The target is a YCII-related domain-containing protein from the FCB group. Its binding site is largely helical, with neighbouring strands and loops, and combines hydrophobic surface with charged side chains.

Target sequence, possibly one domain of the protein: MPYRCMLRISFGEVGRSLTADEFATNGEKFKGLMQDWKKAGIRLIGTFGNSAHPGGYAHELLLEVNNYDDVGLIDRGLMREIKFESHQVDFGTAREWAEQGWDDA

Starting minibinder, 85 residues: SSEEEVEKLKKEILELIESLKSPHAKEPIKYAKAVVKKSEDVEVLKNALNLLIEFKKNPDEETGEIIAQKYISLFMYVLITQVMN

This is the structural model for those sequences.
Amino acid sequence: MPYRCMLRISFGEVGRSLTADEFATNGEKFKGLMQDWKKAGIRLIGTFGNSAHPGGYAHELLLEVNNYDDVGLIDRGLMREIKFESHQVDFGTAREWAEQGWDDA
Amino acid sequence: SSEEEVEKLKKEILELIESLKSPHAKEPIKYAKAVVKKSEDVEVLKNALNLLIEFKKNPDEETGEIIAQKYISLFMYVLITQVMN
């Protein structure tokens, strides 16, 4: 049963300190992580740009994961490979439960 | 052809980059160059060009930060689409 998962990435001052080459390398590492997530059966549902949000989240990804272990996979990969100011990975409800909506309950 | 339009857009973006004199252009330029390097998509490059045009209209610190954030989102879109196909 797939579960909703929200990834929030704040680029912040750490990301702004990257040179152009470091930024490009950081992007390729992130692409590599996303390829690993795809191979693990993690699905991308949607993305959000955060151009107007005062909290500094540069990008948000709504994912579907198979279980809580996939949250650890995402979190550890980002911590090891990617230079961001911060990231947050939230494990959400099962897709089936979220799609019921309270009008159906 | 789409290849001809891509090269035209890339050239236009790089020329606009060279014309920017604002001290707040550093971050937008950094990310604009990354998008140009990684993308061959006409619509992506049109968006990248439009972001620089918008920055040039009011090239202050706040606008520079907003435009830089939009470029980061555009760059993320490029990376995501390359993973998806």

The binder meets the site mainly through helix 2, helix 4 and the loop that ends its chain. All structures here are computed rather than measured, as is every verdict on whether a swap helps, hurts or preserves binding. Each candidate is made from the current lead, which at first is the starting design.

## Candidate 1: Q82→K

Would Q82→K leave this binder worse at binding the target, or better?

Prediction: Far worse. Q82, on binder helix 4, hydrogen-bonds to target K31, and with lysine there the complex cannot be modelled reliably. The swap probably replaces a hydrogen bond with repulsion between two positive charges.

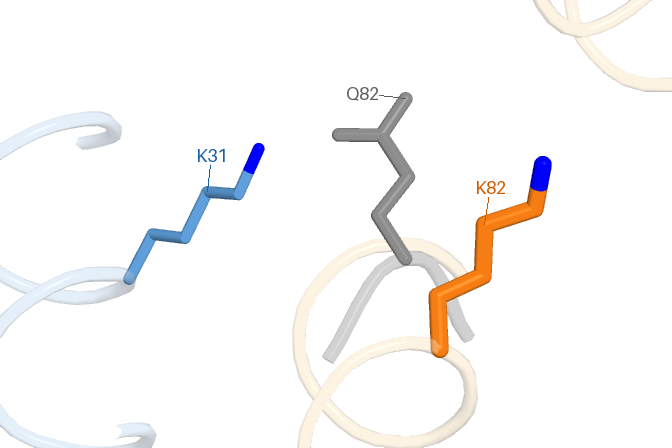
Q82→K beside target K31, with the old side chain in gray, the new one in orange and the target in blue. Each close-up shows one of several predicted models, with close polar atoms joined by dashes; only those that persist from model to model count as bonds in the text.

## Candidate 2: L79→R

Relative to the current lead, should L79→R raise or lower binding?

Prediction: Lower it sharply. L79 on helix 4 lies against target G27, and the arginine variant finds no convincing binding position. Glycine leaves room for a close approach, which likely suits leucine better than a long, charged side chain.

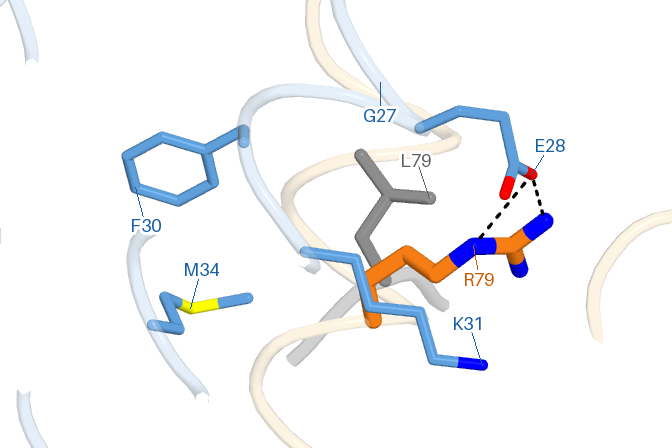
L79→R with target G27, E28, F30, K31 and M34.

## Candidate 3: M76→S

Does M76→S weaken or strengthen the binder's grip?

Prediction: It weakens it greatly. M76 reaches from helix 4 to target F30 and H59; with serine, the binder's placement becomes uncertain. Flexible methionine fits well against rings, and a short, polar serine presumably leaves that space unfilled.

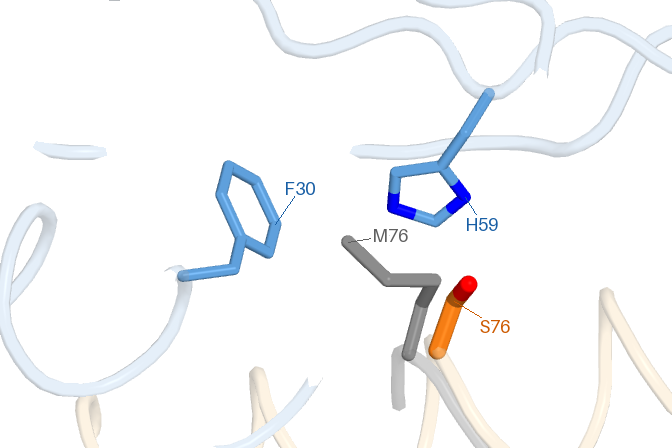
M76→S with target F30 and H59.

## Candidate 4: Y31→H

Is there any binding penalty from Y31→H?

Prediction: None to speak of, and no bonus either. Y31 on helix 2 rests against target F23, and histidine does the same, suggesting that a smaller ring can serve. The lead keeps tyrosine.

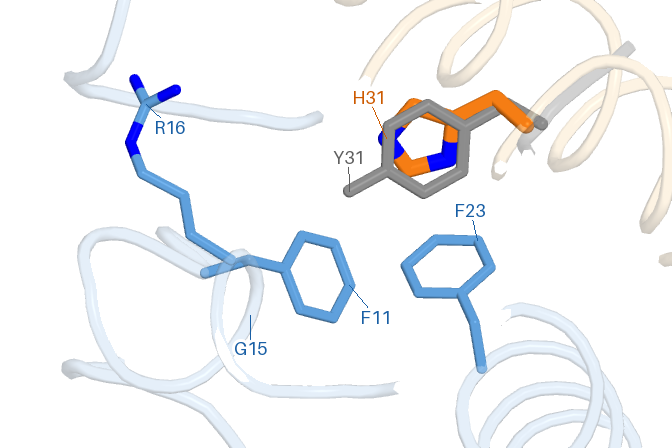
Y31→H with target F11, G15, R16 and F23.

## Candidate 5: S73→P

What does S73→P do to binding?

Prediction: It impairs it. Binder S73 only grazes target G49 and H59, whereas proline sits against target Y57. Proline lacks the backbone hydrogen-bond donor a helix relies on, so strain in helix 4 may outweigh the new contact.

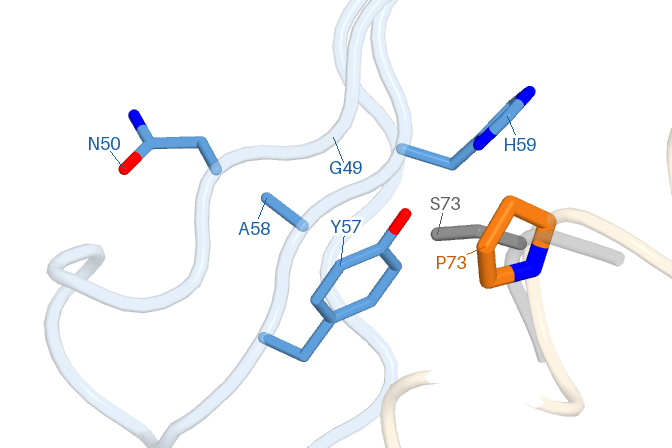
S73→P with target G49, Y57, H59 and their neighbours.

## Candidate 6: M84→E

Would the binder fare better or worse with M84→E?

Prediction: Better. In the binder's end loop, both residues merely brush target K38, and binder V83 loses its backbone hydrogen bond to that lysine. These contacts do not explain the gain, though shedding a greasy side chain with little to cover may help. This candidate becomes the current lead.

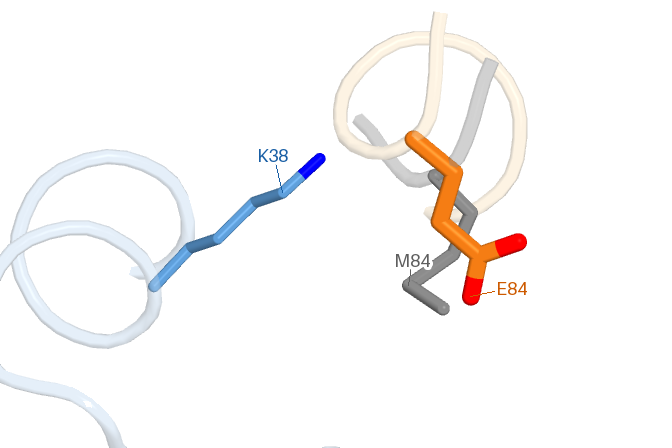
M84→E beside target K38.

## Candidate 7: Y31→T

Is Y31→T expected to raise or lower binding?

Prediction: Lower it, by a wide margin. Tyrosine on helix 2 leans on target F23, which threonine hardly reaches. Since histidine is tolerated, the likely need is for a flat ring long enough to meet F23.

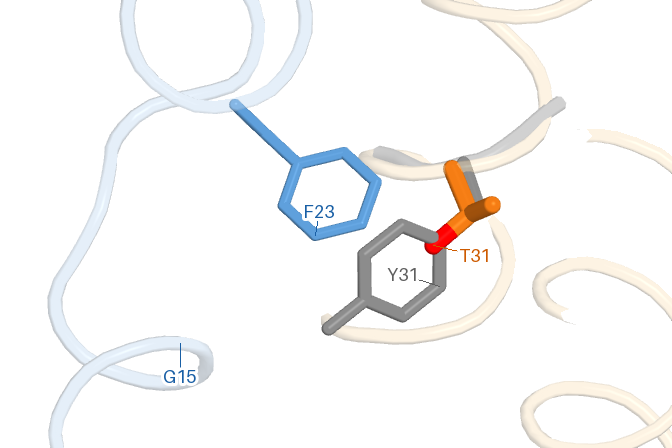
Y31→T with target G15 and F23.

## Candidate 8: I72→L

Does I72→L loosen or tighten the hold on the target?

Prediction: Neither; the hold is essentially unchanged. In the current lead, I72 on helix 4 touches target F11 and Y57. Leucine keeps Y57 and trades F11 for target F23, which binder A34 also now meets. One hydrophobic contact seems to replace another, and I72 stays.

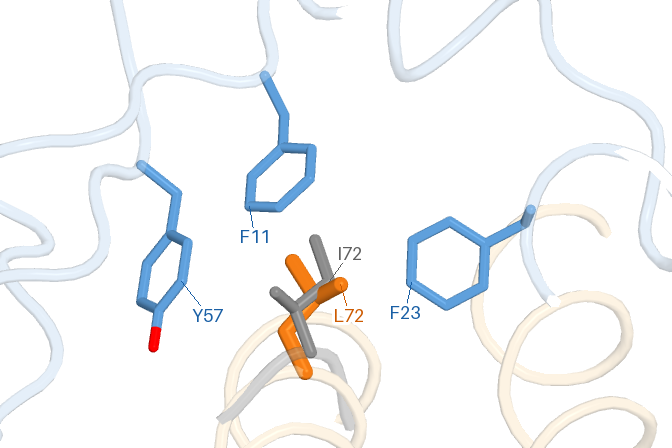
I72→L with target F11, F23 and Y57.

## Candidate 9: I72→V

Does I72→V cost any binding?

Prediction: No real cost, and no gain. Valine is one carbon smaller but still reaches target F11 and Y57. The position appears to accept various branched hydrophobic side chains, and the lead is unchanged.

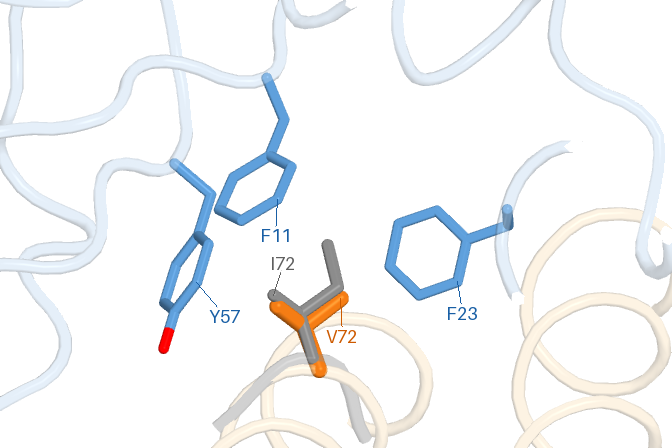
I72→V with target F11, F23 and Y57.

## Candidate 10: L79→A

How does L79→A affect binding?

Prediction: It impairs it severely. Trimming the helix 4 leucine that covers target G27 leaves no dependable model of the complex. With arginine also failing, the position probably needs both bulk and nonpolar character.

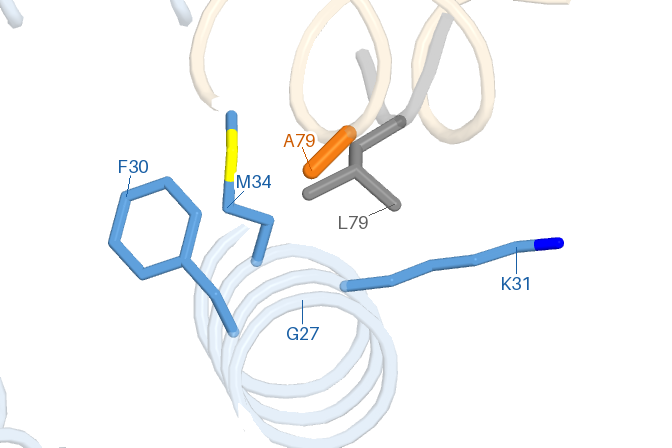
L79→A with target G27, F30, K31 and M34.

## Candidate 11: E84→A

Would E84→A make for a better or a worse binder?

Prediction: Neither. Where the loop glutamate skims target K38, alanine makes a backbone hydrogen bond to it, as does binder V83. Binder Q69 gains a hydrogen bond to target S51 and binder A34 meets target F23, while binder K30 loses its bond to the target G15 backbone. E84 stays, but its charge looks dispensable.

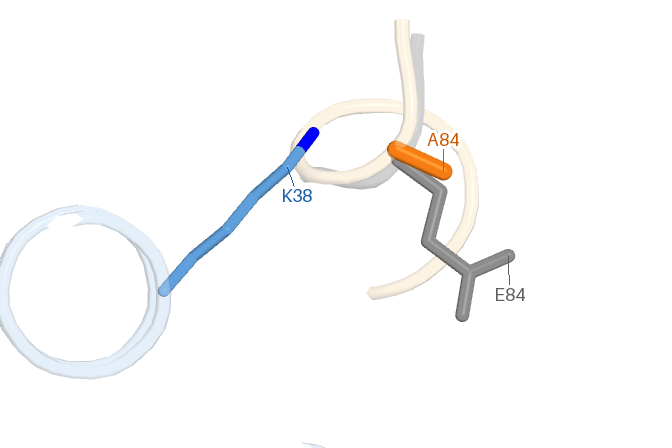
E84→A beside target K38.

## Candidate 12: E84→T

Against the current lead, should binding rise or fall with E84→T?

Prediction: It likely stays level. Threonine replaces the faint contact with target K38 with a hydrogen bond to target Q35, and binder A34 meets target F23. Glutamate, alanine and threonine fare alike, so the earlier gain at this loop position plausibly comes from removing methionine. The lead keeps E84.

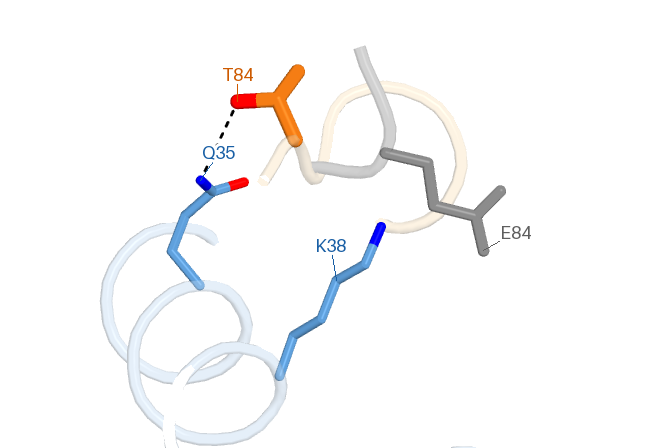
E84→T with target Q35 and K38, the old binder superimposed on the new pose.

## Candidate 13: Y31→F

Does Y31→F strengthen or weaken the grip?

Prediction: The grip is about the same. Phenylalanine keeps target F23 and adds target Y57, which loses a hydrogen bond with binder S73 and gains one with binder E65. Binder A34 and K37 pick up target F23 and D21, respectively. The ring seems to matter more than its hydroxyl, and Y31 remains.

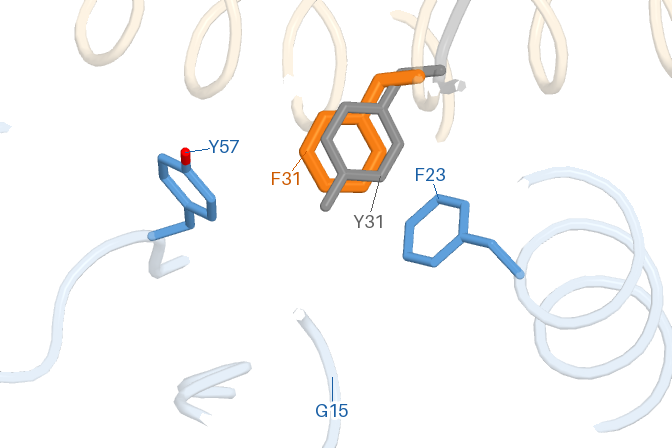
Y31→F with target G15, F23 and Y57.

## Candidate 14: K30→R

Any binding penalty from K30→R?

Prediction: Yes, a penalty. In the current lead, K30 on helix 2 hydrogen-bonds to the backbone of target G15, R16 and L18 and lies along target T19 and A20. Arginine keeps all but the G15 bond, and a new salt bridge from binder E27 to target R16 does not make up the difference. Lysine's compact tip may fit this cluster of backbone oxygens better than arginine's broad, flat one.

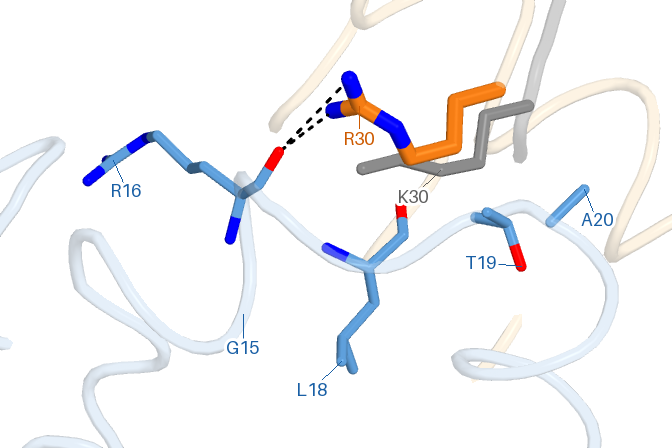
K30→R with target G15, R16, L18, T19 and A20.

## Candidate 15: Q69→R

What happens to binding with Q69→R?

Prediction: It is largely unchanged. Q69 on helix 4 rests on target Y57 in the current lead, as does arginine, and binder A34 gains contact with target F23. Either long side chain can apparently lie against the tyrosine, and the swap is not kept.

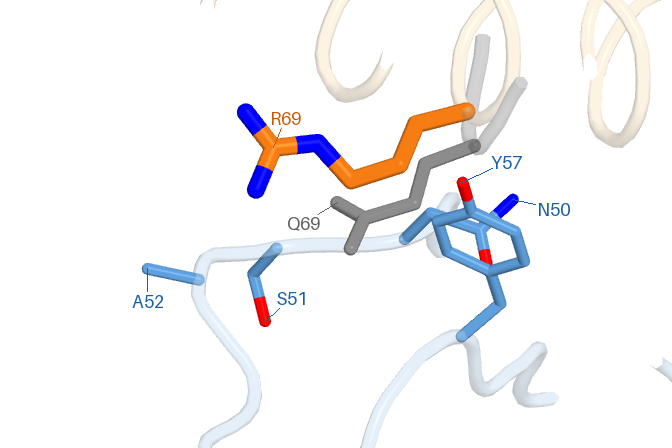
Q69→R with target N50, S51, A52 and Y57.

## Candidate 16: K38→V

With K38→V, would the binder be worse at holding the target, or better?

Prediction: Better. The lysine on binder helix 2 touches target A24 and forms a salt bridge with target E28. Valine keeps only A24, but binder K37 now meets target D21 and A24, and binder F75 also reaches A24. A compact nonpolar residue may let the surfaces settle together, outweighing the lost salt bridge. The current lead now carries M84→E/K38→V.

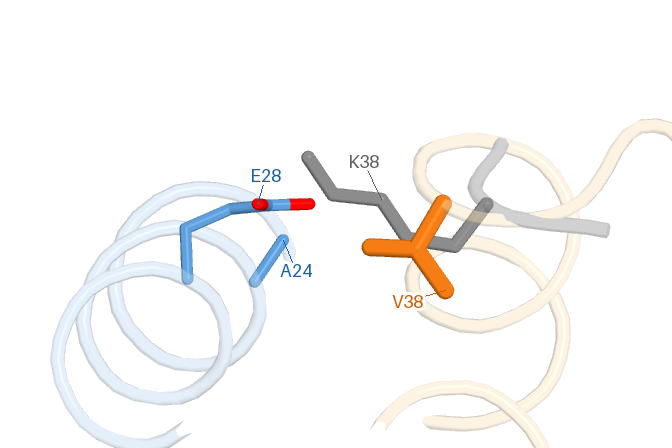
Binder K38→V with target A24 and E28.

## Candidate 17: E18→A

Should E18→A push binding up or down?

Prediction: Neither, most likely. On helix 1, neither residue makes lasting contact with the target. The salt bridge from binder E65 to target R16 and the contact of binder N85 with target K38 disappear at no evident cost. E18 stays.

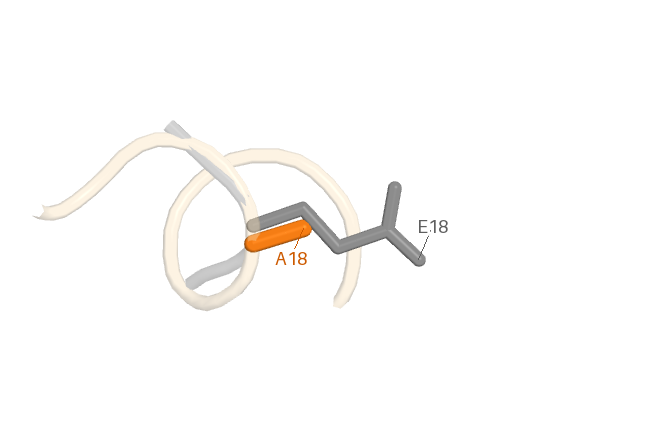
E18→A, with no target residue near enough to draw.

## Candidate 18: S39→A

Does S39→A tighten or loosen the grip?

Prediction: It makes little difference. This binder loop position has no stable target contact with either residue. Binder E65 loses its salt bridge to target R16, and binder E84 loses the backbone hydrogen bond it makes to target K38 in the current lead. S39 stays.

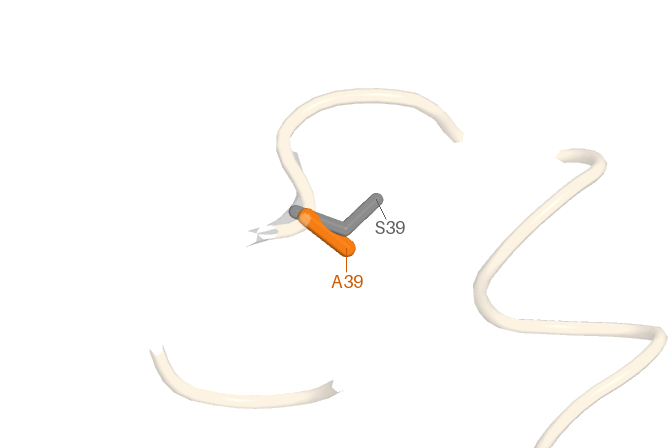
S39→A, with no target residue near enough to draw.

## Candidate 19: S73→N

Does S73→N carry a binding penalty?

Prediction: No, nor a bonus. Serine on helix 4 lightly touches target G49 and Y57, while asparagine grazes target G49 and H59. The same binder E65 and E84 bonds vanish as in the previous candidate, suggesting that they contribute little. S73 stays, and the tolerance of asparagine fits a backbone explanation for proline's setback.

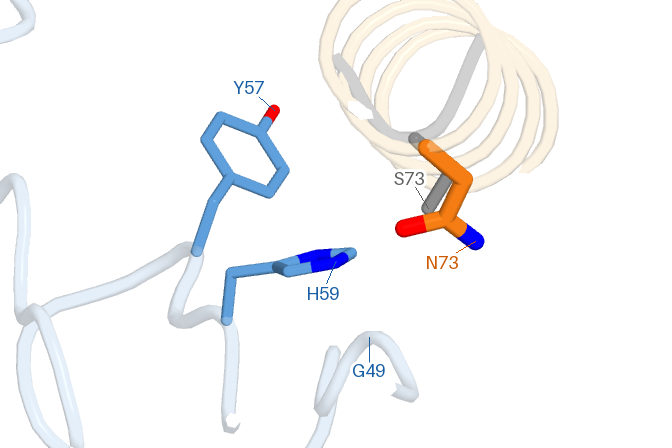
S73→N with target G49, Y57 and H59.

## What the target wants

The best design carries M84→E/K38→V. It is predicted to bind far better than the start, and its interface is modelled with confidence.

Final sequence: SSEEEVEKLKKEILELIESLKSPHAKEPIKYAKAVVKVSEDVEVLKNALNLLIEFKKNPDEETGEIIAQKYISLFMYVLITQVEN

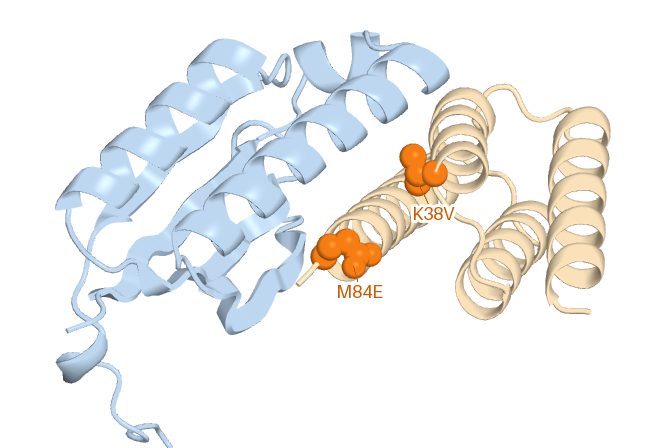
The final complex, with the target in pale blue, the binder in pale orange and the side chains changed by M84→E/K38→V as orange spheres.

The predictions favor a hydrophobic face on binder helix 4, with methionine at 76 against target F30 and H59 and leucine at 79 over target G27. Beside them, they favor glutamine at 82 to hydrogen-bond with target K31. Binder F75, I80 and V83 extend this face, though no swap tests them. Position 72 accepts isoleucine, leucine or valine.

On helix 2, they favor lysine at 30 for the backbone of target G15, R16 and L18, an aromatic ring at 31 against target F23, and valine over lysine at 38 beside target A24. In the end loop, glutamate at 84 is preferred to methionine, with alanine and threonine doing about as well.

The swaps to avoid, by these predictions, are small residues at binder positions 31, 76 and 79, positive charge at 79 or 82, arginine at 30 and proline at 73. Added contacts alone are a poor guide, since several candidates gain them with no predicted benefit.